Side-chain swaps in a minibinder against an acyl carrier protein

The target, an acyl carrier protein from Streptomycetaceae: MNPAPHPETSEQVLDQMTGLLCERLGLLPEEVTHDARLREDLGMDSLDLVELVSILEENLGAPVDDEDAQRLSTVGEVVAHVVDLRGAAAAAAATAGAGAGAVR

The starting binder, a 71-residue miniprotein: PSVEEAAEIALDRLSEKIKGYSEGVRETLRRWLGNFLRGEASDWQIELLGEIVEDDPELAEFLIREHRRLN

In silico complex, binder last:
């Protein structure tokens, strides 16, 4: 019996996103806090946001859903988006196994 | 021009603005411009595209004209 792969925690995802934001967008690590607003606090303009989307798509290995992308107002929202996508995939795999048992 | 041709014209016009960014920016913008020209862009994509082209009225009008023609 193998446990399902664990989804990354919000803290792990925040650490990853902090690294990418600092390296790719030139932000300081102390600026990249959970509540930091991408535009108002971090000073990202429209092209910076486009680059953020491209970074996320590269890291997810798939296009970022346009509906979800419009939620990119704060670092915390970016983190939550990634956690949700990775968690949904893990939950779907676990639910498929658990669902088979539950449906007897 | 086709959706893809109009998007590429816009990207070529934007090339100076985007050359300091990663190559992924061009691909993302191509997708968003294509969505806009097909009438499929989200409000957020339209808002950001508008901001990106706001200092280039000729490009902004080109995109509006092509959107109207294609839709």
């Amino acid at each position: 019996m193998n446990p399902a792969p664990h989804p990354e925690t919000s803290e792990q995802v925040l650490d990853q996103m902090t690294g990418l934001l600092c390296e790719r967008l030139g932000l300081l690590p102390e600026e990249v806090t959970h509540d930091a607003r991408l535009r108002e606090d971090l000073g990202m303009d429209s092209l910076d946001l486009v680059e953020l989307v491209s970074i996320l798509e590269e890291n997810l290995g798939a296009p970022v859903d346009d509906e979800d992308a419009q939620r990119l107002s704060t670092v915390g929202e970016v983190v939550a988006h990634v956690v949700d996508l990775r968690g949904a995939a893990a939950a779907a795999a676990a639910t498929a196994g658990a669902g088979a048992g539950a449906v007897r | 021009p086709s959706v893809e041709e109009a998007a590429e014209i816009a990207l070529d016009r934007l090339s100076e603005k985007i050359k300091g960014y990663s190559e992924g920016v061009r691909e993302t913008l191509r997708r968003w411009l294509g969505n806009f020209l097909r009438g499929e862009a989200s409000d957020w994509q339209i808002e950001l595209l508008g901001e990106i082209v706001e200092d280039d009225p000729e490009l902004a009008e080109f995109l509006i004209r092509e959107h109207r023609r294609l839709n």

The site centred on the target's helical stretch from S46 to E58, where the nonpolar L47, L49, V50 and V53 lay among the acids D48, E51 and E57. Target R24, R39 and D66 flanked it. All structures and binding effects here were model predictions, and experiments might show otherwise. Each variant was built on the best design so far, called the template, and compared with it. Swaps always refer to binder residues.

The first variant combined S22A, R31Q and L48F. Binder S22 had hydrogen-bonded to target E51, R31 had formed salt bridges with target E57 and D66, and L48 had rested on target S46 and L49. Predicted binding was worse than the template's. A22 kept only its backbone bond, Q31 made no lasting contact, and F48 touched L49 alone. New hydrogen bonds to target D48 and S54 apparently did not compensate, though no single swap could be blamed.

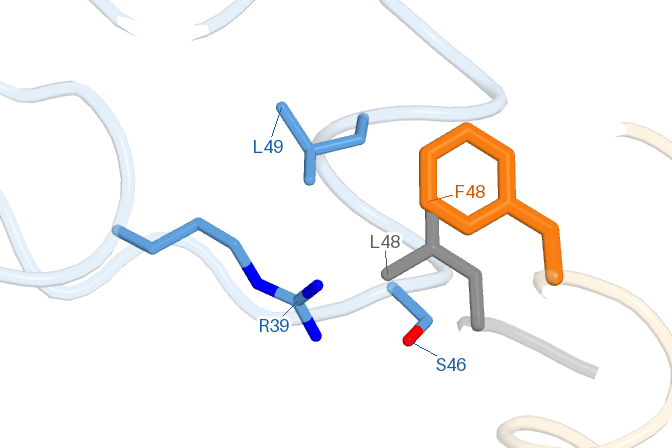
L48F beside target R39, S46 and L49, with the old side chain gray, the new one orange and target residues blue. Only one of the repeated predictions is pictured each time, with dashes for its possible hydrogen bonds; a bond that most other predictions lack is treated as absent in the text.

Next came T28I, W44R and E47M. Binder T28 had touched target V50, W44 had covered target V53, A69 and Q70, and E47 had grazed target R39. The predicted binding outlook was positive, and this variant became the template. I28 spread across V50, V53 and S54, R44 kept A69 and Q70, and M47 remained peripheral. Binder Y21, S22 and S42 gained hydrogen bonds to target D48, R24 and D66, respectively. Isoleucine plausibly suited the valine patch better than polar threonine, but its share was not isolated.

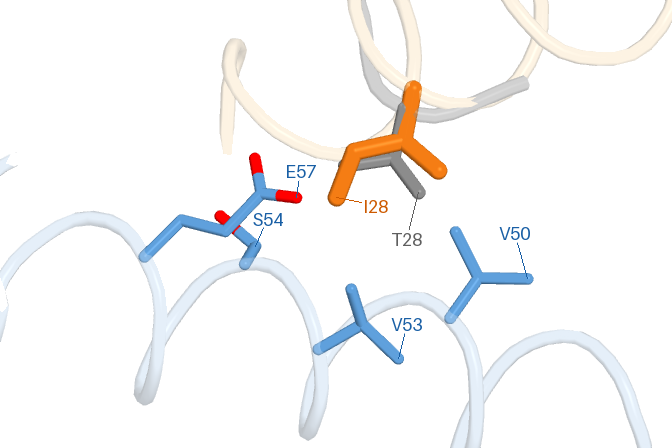
T28I with target V50, V53, S54 and E57.

V25H, I28L and W32L changed three helix 2 residues that all touched target V50, with V25 also reaching target E51. Carrying them, the binder was predicted to bind far worse. It adopted a different pose, with H25 hydrogen-bonded to target D48, L28 against target L25, L47 and E51, and L32 hardly engaged. The reshaped helix face may no longer have fitted around V50.

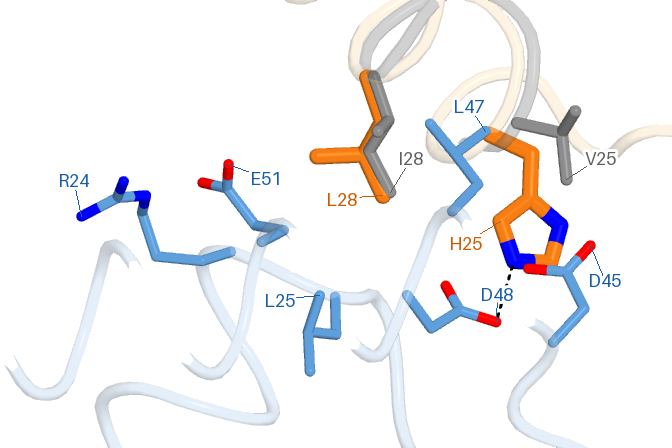
I28L and V25H near target L25, L47, D48 and E51, with the old binder laid onto the new pose.

V25N, R31H and R44S replaced the valine on target V50 and E51, the arginine paired with target E57, and the arginine along target A69 and Q70. Computed binding fell far below the template's. No reliable placement emerged. Burying a polar amide against V50 was one possible cost among the three changes.

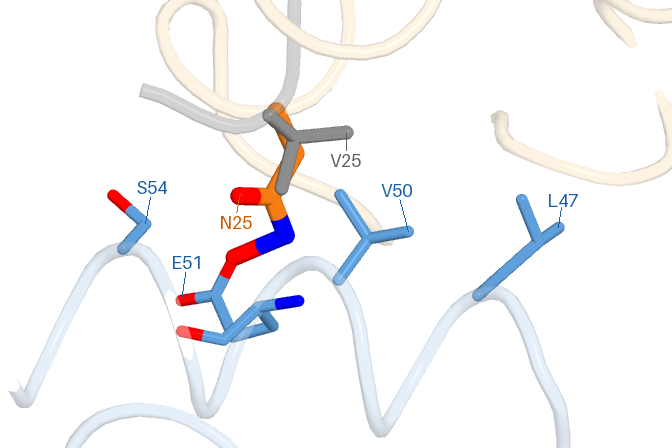
V25N with target L47, V50, E51 and S54.

Another variant joined Y21D, S42L and E51D. Binder Y21 had lain against target L47, D48 and E51, S42 had bonded to target D66, and binder E51 had engaged target R39 and S46. The modelled outlook was negative. D51 preserved its partners and L42 met target D66, E67 and Q70, but D21 lost touch with the target, and binder S22 let go of target E51. An acid facing acids probably unsettled this loop.

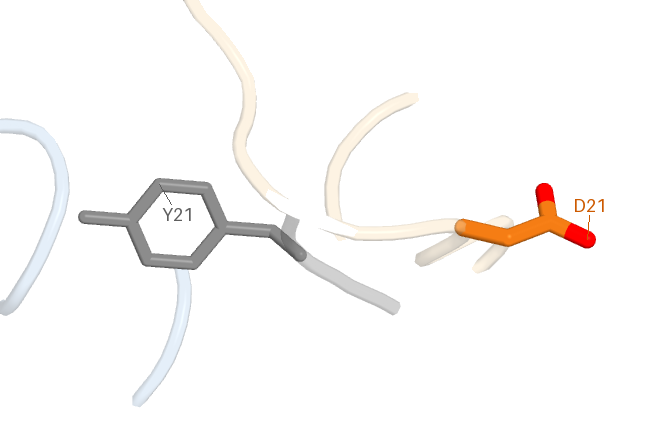
Y21D, with the old binder laid onto the new pose and no target residue near enough to draw.

Of the residues changed by A6I, G20P and R31I, only R31 had held a steady contact, its salt bridge to target E57. With these swaps the binder was expected to bind better, and it became the template. None of the new side chains touched the target consistently, so contacts did not explain the gain. Proline may have stiffened the loop before binder Y21, and the bridge was evidently dispensable.

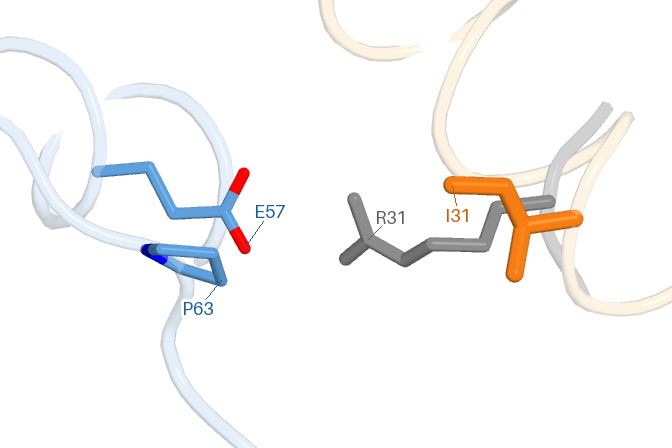
R31I with target E57 and P63.

Y21F, V25T and L48R altered the tyrosine bonded to target D48, the valine on target V50 and E51, and the leucine on target S46. Binding afterwards was predicted to be far worse. The binder shifted to another surface, where F21 skimmed target E30, T25 bonded to it, and R48 paired with target E31. Removing a hydroxyl while making two nonpolar positions polar may have spoiled the original fit.

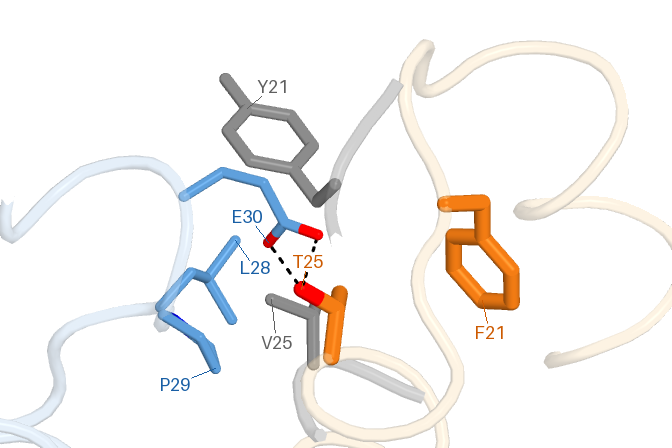
V25T and Y21F near target L28, P29 and E30, with the old binder laid onto the new pose.

Q45V, L48Q and I52R all fell in helix 3, where Q45 had brushed target D66, L48 had met target S46, and I52 had covered target S46 and L47. The computed outlook was strongly negative. The complex had no trustworthy arrangement, perhaps because polar groups had replaced the nonpolar cover over S46 and L47.

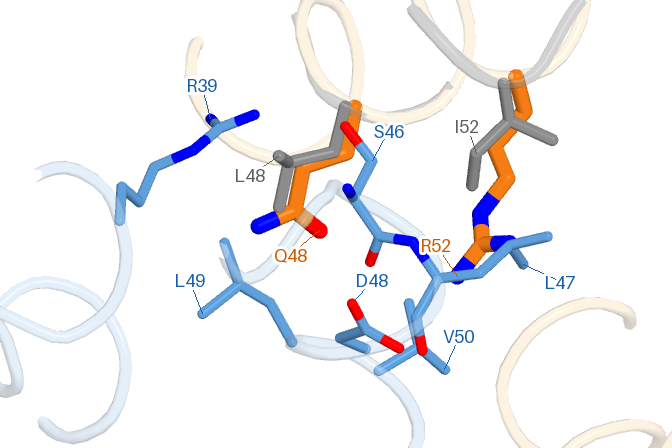
I52R and L48Q near target S46, L47 and L49, with the variant laid onto the earlier design's pose.

K17H, Y21R and E51D followed. Binder K17 had touched target L47, Y21 had met target L47, D48 and E51, and binder E51 had held target R39 and S46. So changed, the binder was modelled as binding far worse. H17 scarcely reached L47, yet D51 kept its partners, and R21 stayed against L47 while forming salt bridges with target D48 and E51. Charge pairing may have been a poor substitute for the aromatic ring, though the other swaps could have contributed.

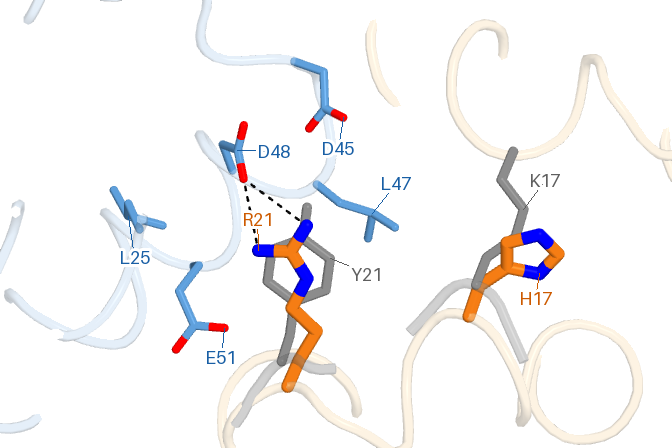
Y21R and K17H with target L25, D45, L47, D48 and E51.

E51F, on its own, replaced the binder glutamate that had a salt bridge to target R39 and a hydrogen bond to target S46. Predicted binding was worse than the template's. F51 only grazed S46, and binder R44 lost contact with target D66. A bulky ring unable to hydrogen-bond seemed ill suited to this polar edge.

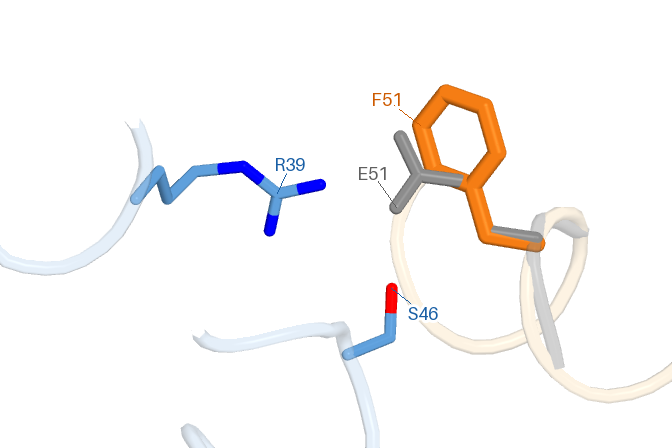
E51F with target R39 and S46.

Y21D was then made alone, removing the ring that lay on target L47 and E51 and bonded to target D48. The predicted outlook was sharply negative. No dependable pose remained. Aspartate probably both uncovered L47 and repelled the neighbouring acids. Why the earlier variant containing this swap suffered less was unclear.

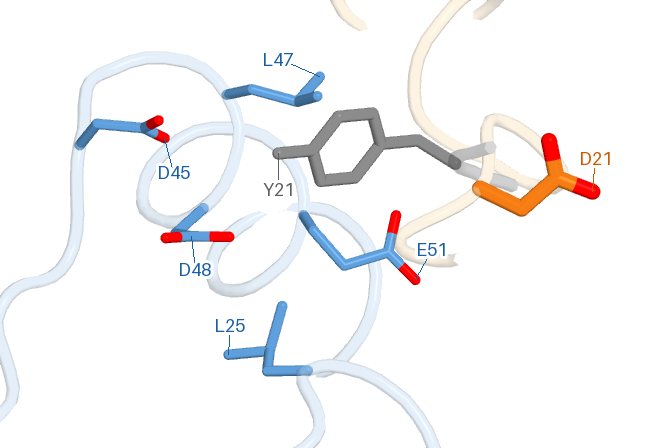
Y21D with target L25, D45, L47, D48 and E51.

I46V shortened a helix 3 residue with no persistent target contact. Carrying it, the binder was expected to bind much like the template, which was retained. V46 also stayed clear of the target, so the missing methyl group presumably mattered little.

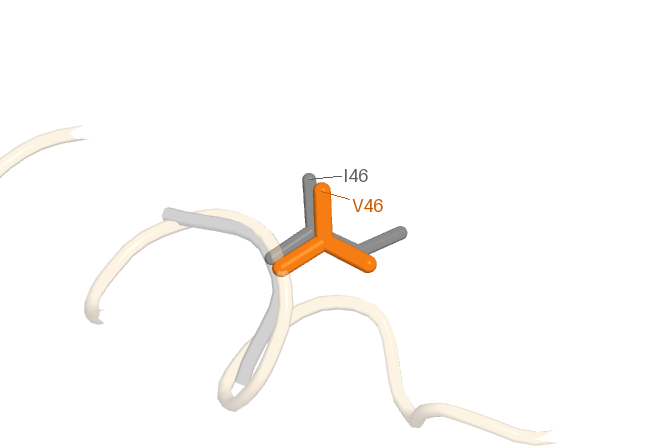
I46V, with no target residue near enough to draw.

W32Y changed the binder tryptophan that leaned on target V50. Modelled binding was better than the template's, and the variant took its place. Y32 touched target V50 and V53 only lightly, so more contact was not the explanation. The smaller ring may have let its neighbours settle more comfortably.

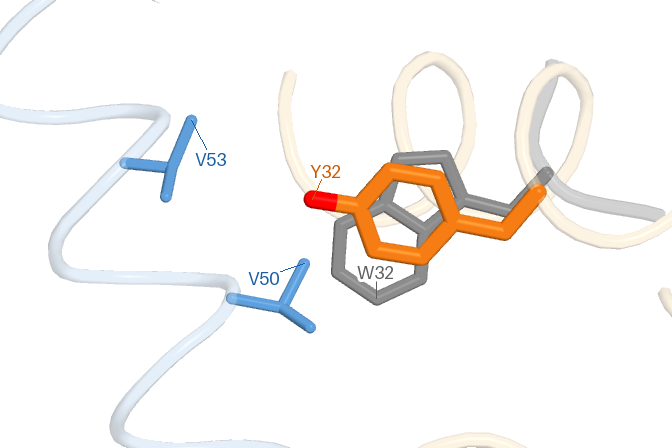
W32Y with target V50 and V53.

E51S returned to the binder glutamate that engaged target R39 and S46. The computed outlook was neutral, and the template stood. S51 gave up the salt bridge but kept the hydrogen bond to S46. Set beside E51F, this suggested that a polar partner for S46 mattered more than a negative charge.

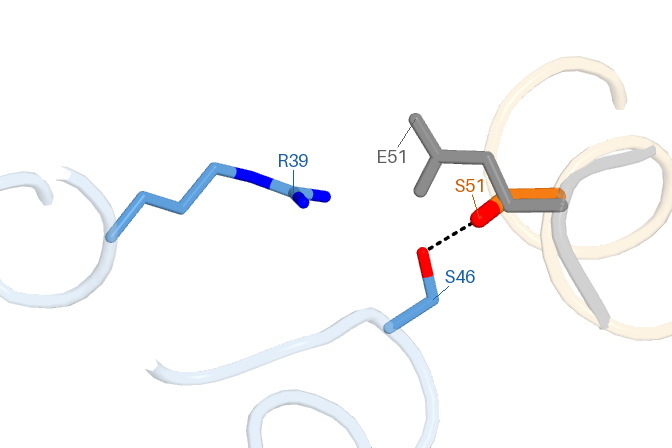
E51S with target R39 and S46.

V25I, R44Q and E51R were combined. Binder V25 had touched target V50 and E51, R44 had bridged to target D66 while lying along A69 and Q70, and binder E51 had paired with target R39. The resulting binder was predicted to bind far worse. I25 kept the valine's contacts, Q44 retained only Q70, and R51 brought a positive charge close to R39. Repulsion there and the lost D66 bridge were both plausible causes.

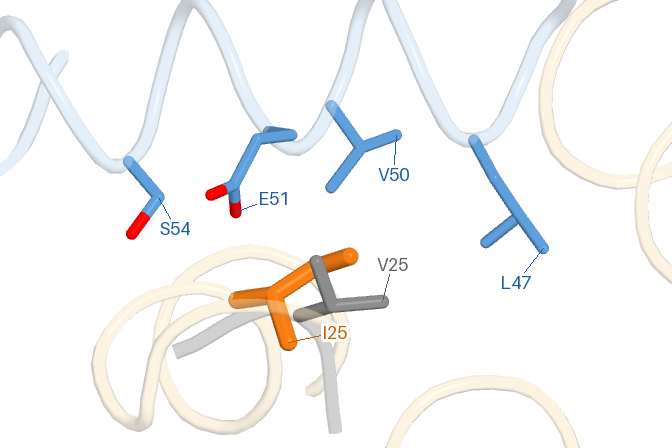
V25I with target L47, V50, E51 and S54.

Y32A, E51K and I52K removed the binder's light touch on target V50 and V53, its bonds to target R39 and S46, and its cover over target L47. Expected binding dropped far below the template's. No convincing complex formed. One lysine presumably faced R39 and the other the nonpolar L47, while alanine may have left a gap.

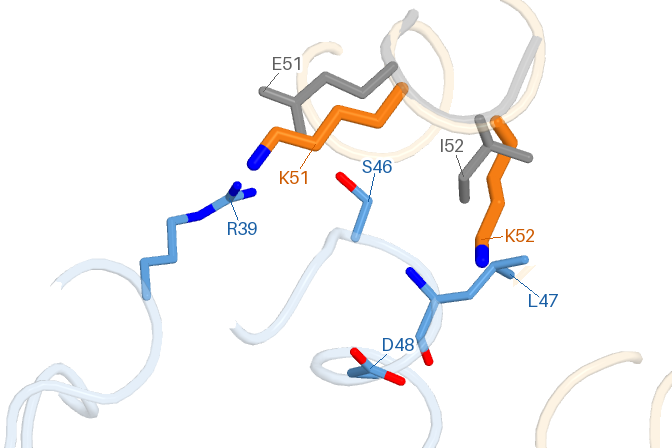
E51K and I52K near target R39, S46, L47 and D48, with the variant laid onto the earlier design's pose.

S22D, V25N and E51L replaced the serine bonded to target R24, E51 and S54, the valine on target V50, and the glutamate bonded to target R39 and S46. The modelled outlook was strongly negative. The binder's position became uncertain. Likely liabilities included an acid beside target E51, an amide against V50, and a leucine unable to bond to S46.

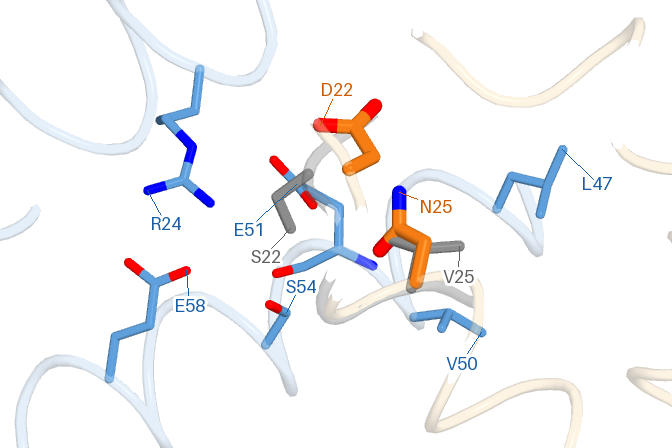
S22D and V25N near target R24, V50, E51 and S54, with the variant laid onto the earlier design's pose.

S22Y, L29W and L48H changed that same serine, along with the leucines resting on target V50 and S46. Carrying these swaps, the binder was predicted to bind far worse. No credible docking resulted, possibly because three rings crowded spaces that smaller side chains had filled.

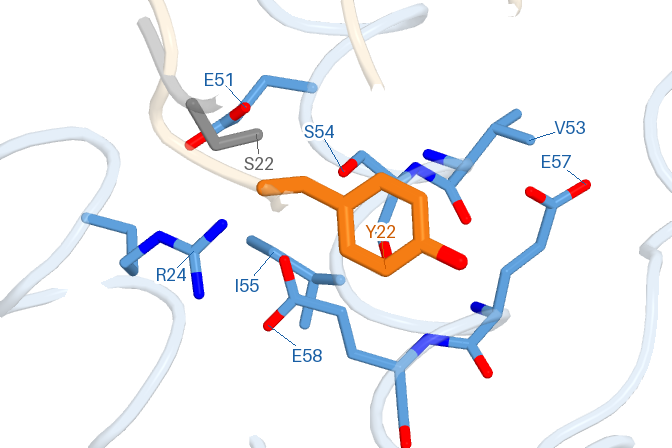
S22Y near target R24, E51, S54 and E58, with the variant laid onto the earlier design's pose.

The best design overall carried A6I, G20P, T28I, R31I, W32Y, W44R and E47M. It had a confidently modelled interface and was predicted to bind far better than the starting binder.

Its sequence: PSVEEIAEIALDRLSEKIKPYSEGVREILRIYLGNFLRGEASDRQIMLLGEIVEDDPELAEFLIREHRRLN

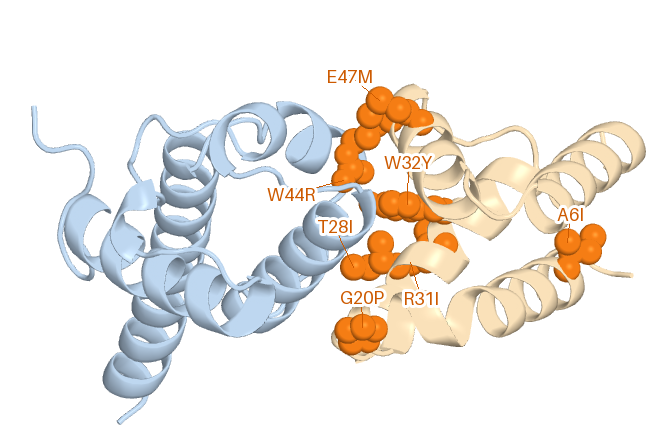
The whole final complex, with the target pale blue, the binder pale orange and side chains differing from the start as orange spheres.

The predictions favored a nonpolar centre with closely matched polar edges. Binder V25, I28 and L29 supplied aliphatic cover for target V50, with I28 extending to V53, while L48 and I52 covered the target's S46 and L47 region. Tyrosine at binder position 21 combined a ring against target L47 with a hydrogen bond to D48, and the small S22 bonded to target R24, E51 and S54. Binder position 32 did better with tyrosine than tryptophan. Position 51 suited a partner for target S46, either glutamate or serine, and binder S42, R44 and Q45 offered polar partners to target D66.

The predictions disfavored an acid at binder position 21 and a bulky nonpolar ring at 51. Less certainly, because the swaps came in groups, they argued against polar side chains at 25, 48 and 52, large rings at 22 and 29, and positive charge facing target R39. Salt bridges alone were a poor guide, since those to target E57 and R39 could each be given up without a predicted loss of binding.